How does a binder grip a surface that is oily in one place and charged right beside it? On this site of magnesium-dependent phosphatase 1 from Orthoptera, helices present the hydrophobic I77, M78, Y81 and L86 alongside the polar Q82 and N90 and the charged E85 and K113. Strands add K96 and E97, and loops add P31, Y99 and P100.

The target sequence is: MDISSKTPKIIVFDLDRTLWPFQVDKDTTNPFRRTEKNTVEDASGKLVSTFPQVFDILYDLISRGFVLGVASRIEDIMGAYQLLELFNLNSFFTYKEIYPTSKILHFKELHRKTGFPYETMVFFDDDERNIKAVQQLGVQTFQVSKDGIDKKFVLQSLNLDSSH

The starting binder, a nanobody, is: QVQLVESGGGLVQAGGSLRLSCAASGSISRFTVVGWYRQAPGKERELVAAIKMGDDSTYYADSVKGRFTISRDNAKNTVYLQMNSLKPEDTAVYYCAAILRGTAAMYWGQGTQVTVSS

Predicted structure:
């Protein structure tokens, strides 16, 4: 029986260069904070934000019944968790694998925790090396452009229609 | 206001054990994640262990994996770091850090010294 049916059970995202345009470990100074204008800054006062469509994409996917996850190699693990709270994204993600290791190990842990077959997992990442590595497990992978995740790309990747 | 107070540091011989405590001034269930950092002289601060308060899943740095255990006691509003098989390389000031749910404010303790003699 082919269990690689096209119905994804979990959609997994990288963070740096996928959900936001910066690299936590290279481009920012911890800690982060929310300003009085409801923007987010690092310790040096540098403003940081997600790519424009991120909240709408995650909201749409949740409304369609998908489980969402994170797989990230960020070394500043606490900073990454802080940013997920500050950007109001934390509650979208049922599974968060955030630690400096190979993405293969992230997906093995997701498999162990969910019990989902790899073929029912989808992964968005900007880094071709991560895409190739994770693809070897049987995960459906999609490489994000330098402009980050966008709704048209995500829906096309998942073979979904826009809700008009 | 959140306060974090570390205790349990001290001088120990290599191969020994210490248990660090991070006592919070209120319920630890209000945090999303709590971590233990360490900083040796002349080195950058590094995260050695973390616990996700929602599901108790943990992270350990490779240098401490198998030797250190992070845990919590909600009734005492305390997060622990059990450090076994200590090595001179573990000598550092150890800091507790926590991220508050909602505001995402990060709080740090003042640190506790751990010294492992050879």
């Amino acid at each position: 029986m082919d269990i690689s049916s096209k119905t994804p059970k979990i959609i997994v995202f990288d963070l740096d260069r996928t959900l936001w345009p910066f690299q936590v470990d290279k481009d920012t100074t911890n800690p982060f904070r929310r300003t009085e204008k409801n923007t987010v800054e690092d310790a040096s006062g540098k403003l940081v934000s997600t790519f424009p469509q991120v909240f709408d994409i995650l909201y749409d996917l949740i409304s369609r019944g998908f489980v969402l996850g994170v797989a990230s190699r960020i070394e500043d693990i606490m900073g990454a968790y802080q940013l997920l709270e500050l950007f109001n994204l934390n509650s979208f993600f049922t599974y968060k694998e955030i630690y400096p290791t190979s993405k293969i190990l992230h997906f093995k842990e997701l498999h162990r925790k969910t019990g989902f077959p790899y073929e029912t997992m989808v992964f968005f990442d900007d880094d071709e090396r991560n895409i190739k590595a994770v693809q070897q497990l049987g995960v459906q992978t999609f490489q994000v452009s330098k402009d980050g995740i966008d709704k048209k790309f995500v829906l096309q990747s998942l073979n979904l229609d826009s809700s008009h | 206001q959140v306060q974090l107070v570390e205790s349990g540091g001290g001088l120990v011989q290599a191969g020994g054990s210490l248990r660090l405590s991070c006592a919070a001034s209120g319920s630890i269930s209000r945090f999303t994640v709590v971590g233990w950092y360490r900083q040796a002289p002349g080195k950058e601060r590094e995260l050695v262990a973390a616990i996700k308060m929602g599901d108790d899943s943990t992270y350990y740095a490779d240098s401490v994996k198998g030797r250190f255990t992070i845990s919590r006691d909600n009734a005492k509003n305390t997060v622990y770091l059990q450090m076994n098989s200590l090595k001179p390389e573990d000598t550092a000031v150890y800091y507790c850090a926590a991220i508050l749910r909602g505001t995402a404010a990060m709080y740090w303790g003042q640190g506790t010294q751990v010294t492992v003699s050879s």

Nothing here is measured: every structure and outcome is a computed prediction. Residues are numbered sequentially along each chain, not by an antibody scheme. Each round makes one change to the working design, the best binder so far.

Problem. The binder's L100, in CDR3, makes no steady contact with the target. Would L100A be a step backward?

Solution. No, it is a predicted step forward, and L100A joins the working design. The alanine only grazes the target's E85, so contacts explain little. Shedding an unused hydrophobic side chain may suit the loop.

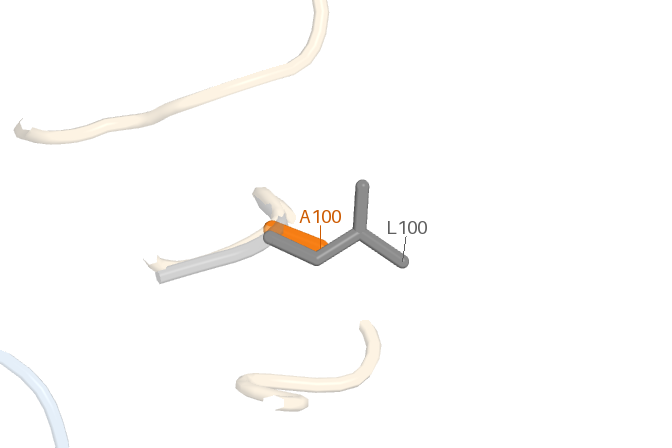
L100A, with the old side chain gray and the new one orange; target residues, blue in these close-ups, are too distant to be drawn here. Dashes in these pictures mark polar contacts in a single prediction; the text counts only contacts that most of the models share.

Problem. Next door, the binder's I99 rests against the target's M78, Y81 and Q82. Should the I99T variant bind worse than the working design?

Solution. Yes, far worse in the prediction. Threonine only brushes M78 and Q82. New contacts elsewhere, including a salt bridge from binder D55 to target K113, do not compensate. A smaller, polar side chain probably covers this oily patch poorly.

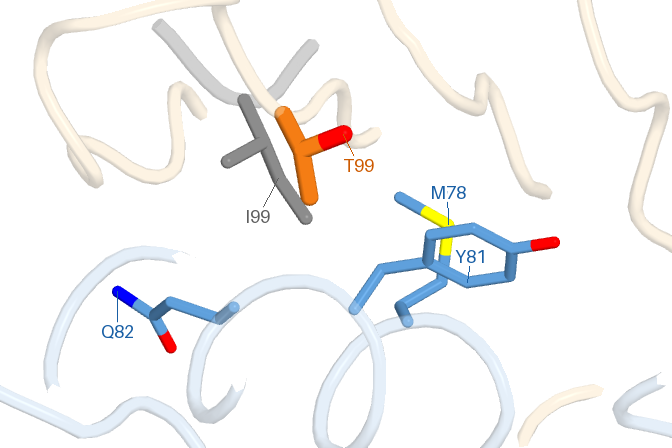
I99T with the target's M78, Y81 and Q82.

Problem. The binder's G35, in CDR1, lies just within reach of the target's M78. True or false: G35A is expected to favor binding.

Solution. False; it is expected to disfavor binding. The added methyl packs against M78, but the binder's framework L47 loses its hold on that residue. Glycine may be leaving room that the methionine needs.

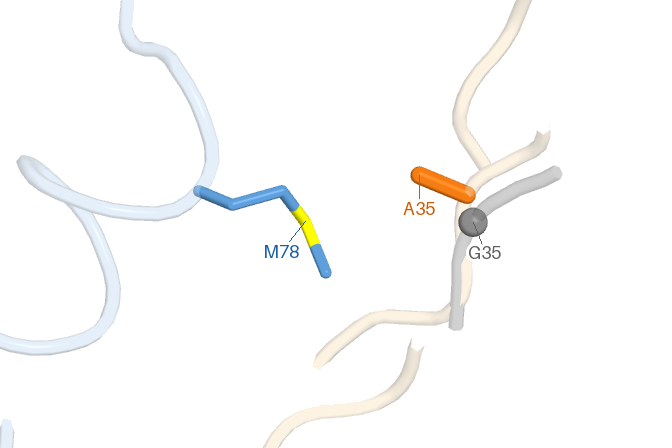
G35A with the target's M78.

Problem. In CDR2, the binder's Y59 leans on the target's I77 and Y99. Would Y59F be a setback?

Solution. Yes, predicted binding worsens. Phenylalanine keeps both contacts and adds the target's P100. The lost hydroxyl had no evident hydrogen bond to the target, so the contacts leave this decline unexplained.

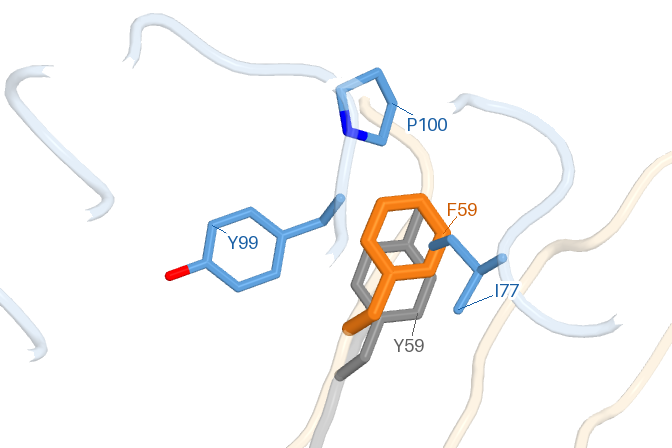
Y59F with the target's I77, Y99 and P100.

Problem. The binder's V33, in CDR1, sits against the target's M78 and Y81. Should we expect weaker binding from V33T?

Solution. Yes, much weaker. Threonine keeps M78 but loses Y81. Since it is nearly the shape of valine, the likely trouble is a hydroxyl where the target offers nonpolar surface.

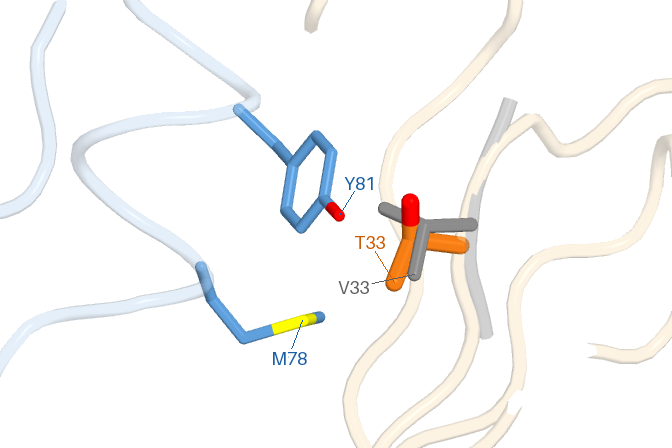
V33T with the target's M78 and Y81.

Problem. The binder's R101, in CDR3, makes only glancing contact with the target's E85. True or false: R101Y improves predicted binding.

Solution. False; predicted binding suffers. Tyrosine packs against E85, but a bulky ring may be an awkward neighbor for a carboxylate. Losing the positive charge is another possibility, which this change cannot separate from shape.

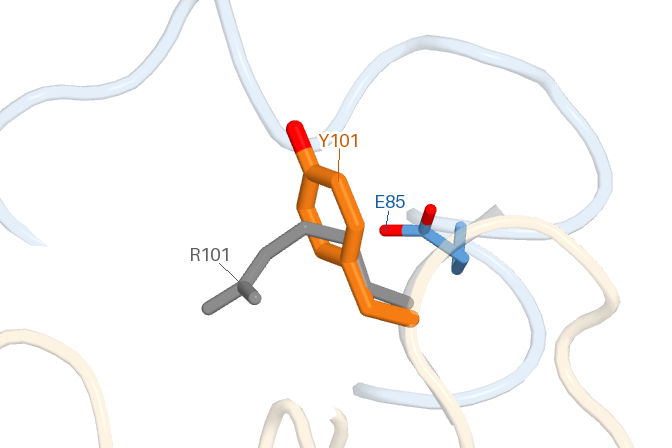
R101Y with the target's E85.

Problem. The binder's K52, in CDR2, packs against the target's Y81 and hydrogen-bonds to it and to the backbone of K96. It also lies near the like-charged K113. Would K52P set the binder back?

Solution. No, the computed binding improves, and K52P joins L100A in the working design. Proline keeps only the packing on Y81. Binder D55 now forms a salt bridge with target K113, though it also nears the like-charged E97, and binder T32 hydrogen-bonds to target N90. Binder I99 slips off M78 and Y81. Relief of the repulsion between lysines plausibly helps outweigh the losses.

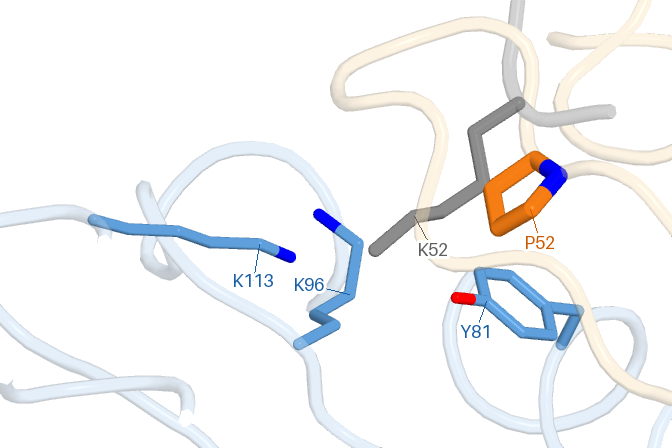
K52P with the target's Y81, K96 and K113.

Problem. The binder's P52 now rests on the target's Y81. Is the P52Y variant expected to bind less well?

Solution. Yes, less well than the working design. Tyrosine reaches both I77 and Y81, but the hydrogen bonds from binder T32 to target N90 and binder S57 to target E97 disappear. Being uncharged is apparently not enough; proline's compactness or rigidity may matter too.

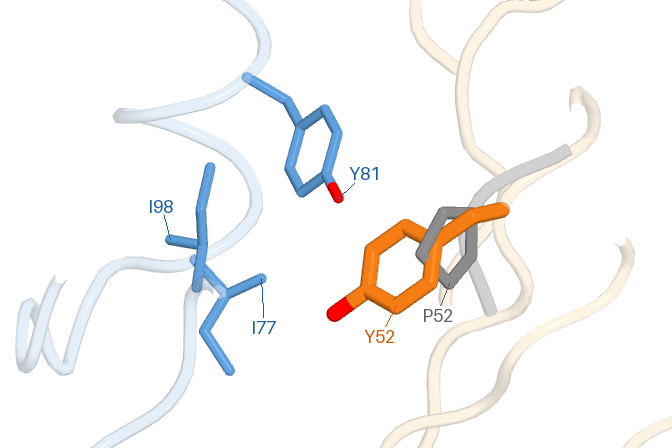
P52Y with the target's I77, Y81 and I98.

Problem. The binder's A97, at the base of CDR3, just grazes the target's M78. True or false: A97I should favor binding.

Solution. False; the prediction is weaker binding. Isoleucine does pack against M78, and binder M106 gains contact with target P31. As at binder position 35, added bulk may crowd the methionine.

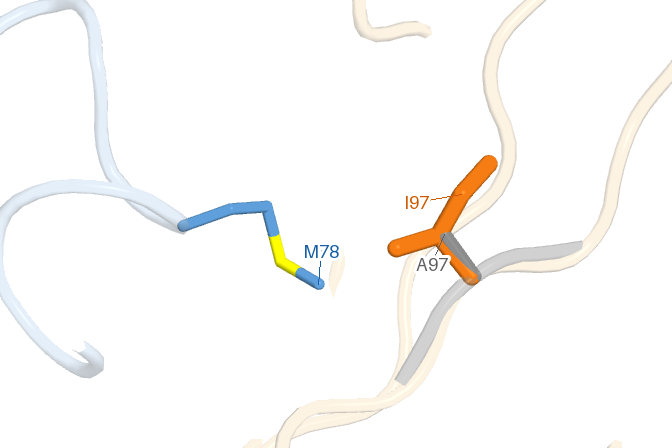
A97I with the target's M78.

Problem. The binder's V33 still contacts the target's M78 and Y81. Would V33L be a step backward?

Solution. Yes, a large one in the model. Leucine touches the same pair, and binder I99 regains both, but binder P52 loses Y81. The longer side chain probably displaces its neighbors. Together with V33T, this suggests that both size and nonpolar character matter.

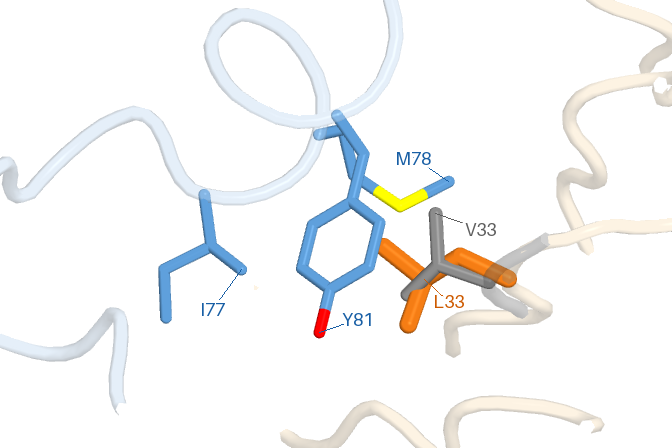
V33L with the target's I77, M78 and Y81.

Problem. The binder's R101 now skims the target's E85 and N90. In choosing what to keep, should we expect R101L to bind worse?

Solution. No, predicted binding is about the same, and arginine stays. Leucine skims the same pair, while binder T32 loses its hydrogen bond to N90. The charge seems dispensable here, which points toward shape as tyrosine's earlier difficulty.

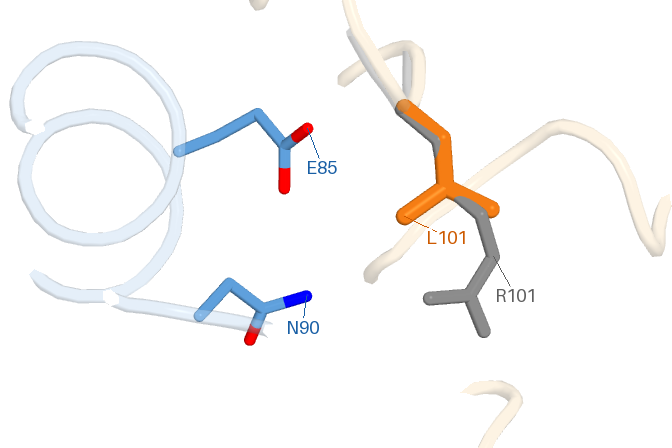
R101L with the target's E85 and N90.

Problem. The binder's A97 remains in light contact with the target's M78. True or false: A97Y would strengthen computed binding.

Solution. False; computed binding is far weaker. The ring packs against M78, but the salt bridge from binder D55 to target K113 is lost. Tyrosine costs more than isoleucine did, as we would expect if space is tight.

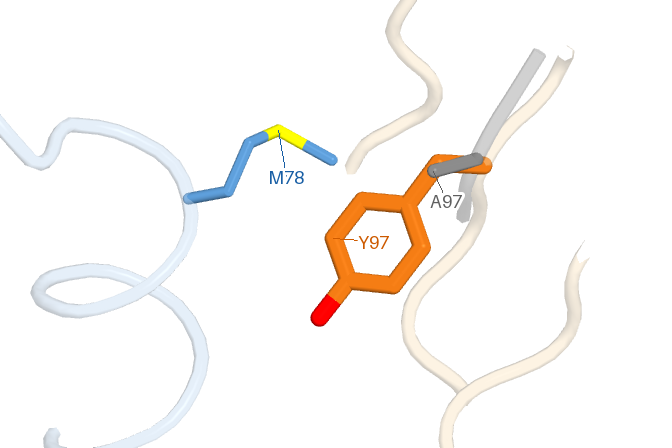
A97Y with the target's M78.

Problem. With P52 in place, the binder's Y59 contacts the target's I77, Y99 and P100. Would Y59F be a step backward now?

Solution. No, the prediction is more like standing still, and tyrosine stays. Phenylalanine keeps all these contacts, and binder S57 gains a hydrogen bond to the backbone of target K96. The ring seems to do the packing, but why the same change hurt earlier is unclear.

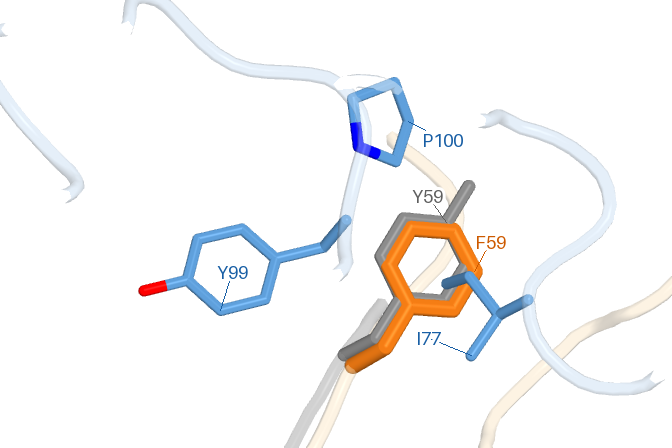
Y59F in the P52 design, with the target's I77, Y99 and P100.

Problem. The binder's T32, in CDR1, packs against the target's Y81 and hydrogen-bonds to N90. Should T32I bind worse than the working design?

Solution. No, about equally well in the model, and threonine stays. Isoleucine keeps Y81 and adds packing on E85, while the N90 bond and the binder's salt bridge to K113 go. The gains and losses may roughly cancel.

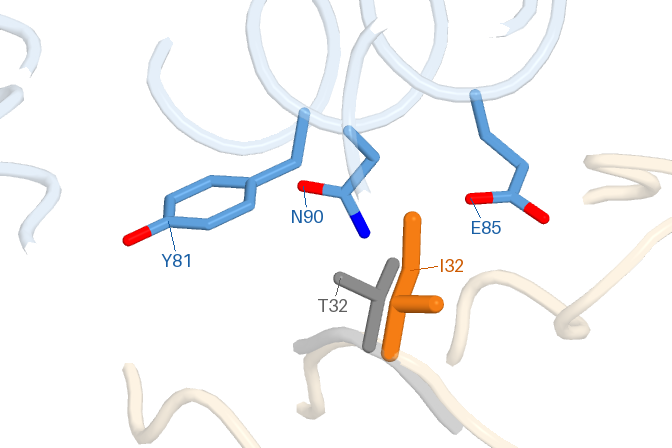
T32I with the target's Y81, E85 and N90.

Problem. The binder's G35 still sits at the fringe of the target's M78. True or false: G35I is predicted to favor binding.

Solution. False; it fares far worse. The variant cannot be placed on the target with confidence, so its contacts are unknown. If even alanine crowds M78, isoleucine presumably has no room.

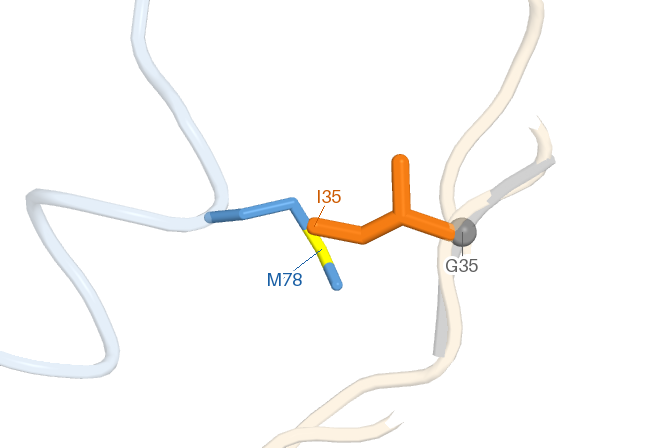
G35I, laid onto the earlier design's pose, with the target's M78.

The best design overall is K52P/L100A. It has a confidently modelled interface and is predicted to bind far better than the starting nanobody.

Its sequence is: QVQLVESGGGLVQAGGSLRLSCAASGSISRFTVVGWYRQAPGKERELVAAIPMGDDSTYYADSVKGRFTISRDNAKNTVYLQMNSLKPEDTAVYYCAAIARGTAAMYWGQGTQVTVSS

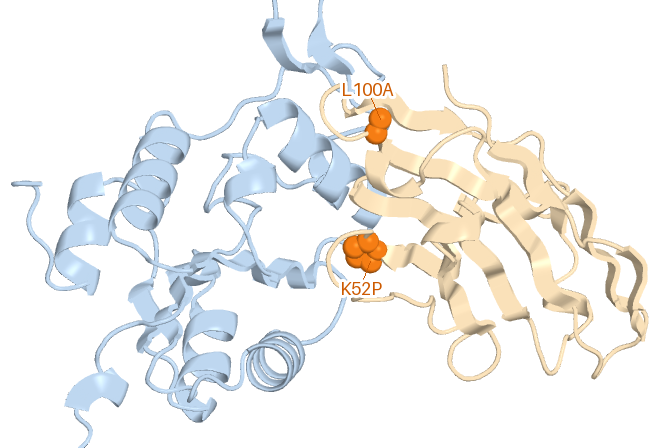
The final complex, with the target pale blue, the binder pale orange and the side chains that differ from the start as orange spheres.

What, then, does this target want? The predictions favor a fitted hydrophobic cradle for its M78 and Y81, built from binder V33, Y37, L47, P52 and M106, with the small G35 and A97 leaving room. They favor isoleucine over threonine at binder position 99, which ends up against target Q82, and an aromatic ring at 59 against target I77, Y99 and P100.

Around this core, binder D55 pairs with target K113, and binder S57 hydrogen-bonds to E97 and K113. The backbones of binder G102 and A104 bond to target E85 and Q82, though these contacts are not tested by changing those residues. Alanine is preferred to leucine at binder position 100, while 32 tolerates isoleucine and 101 leucine.

The predictions argue against polar side chains at binder positions 33 and 99, extra bulk at 33, 35 and 97, tyrosine at 52 or 101, and a lysine at 52 facing the target's K113. On this surface, added contact often comes with a worse predicted fit.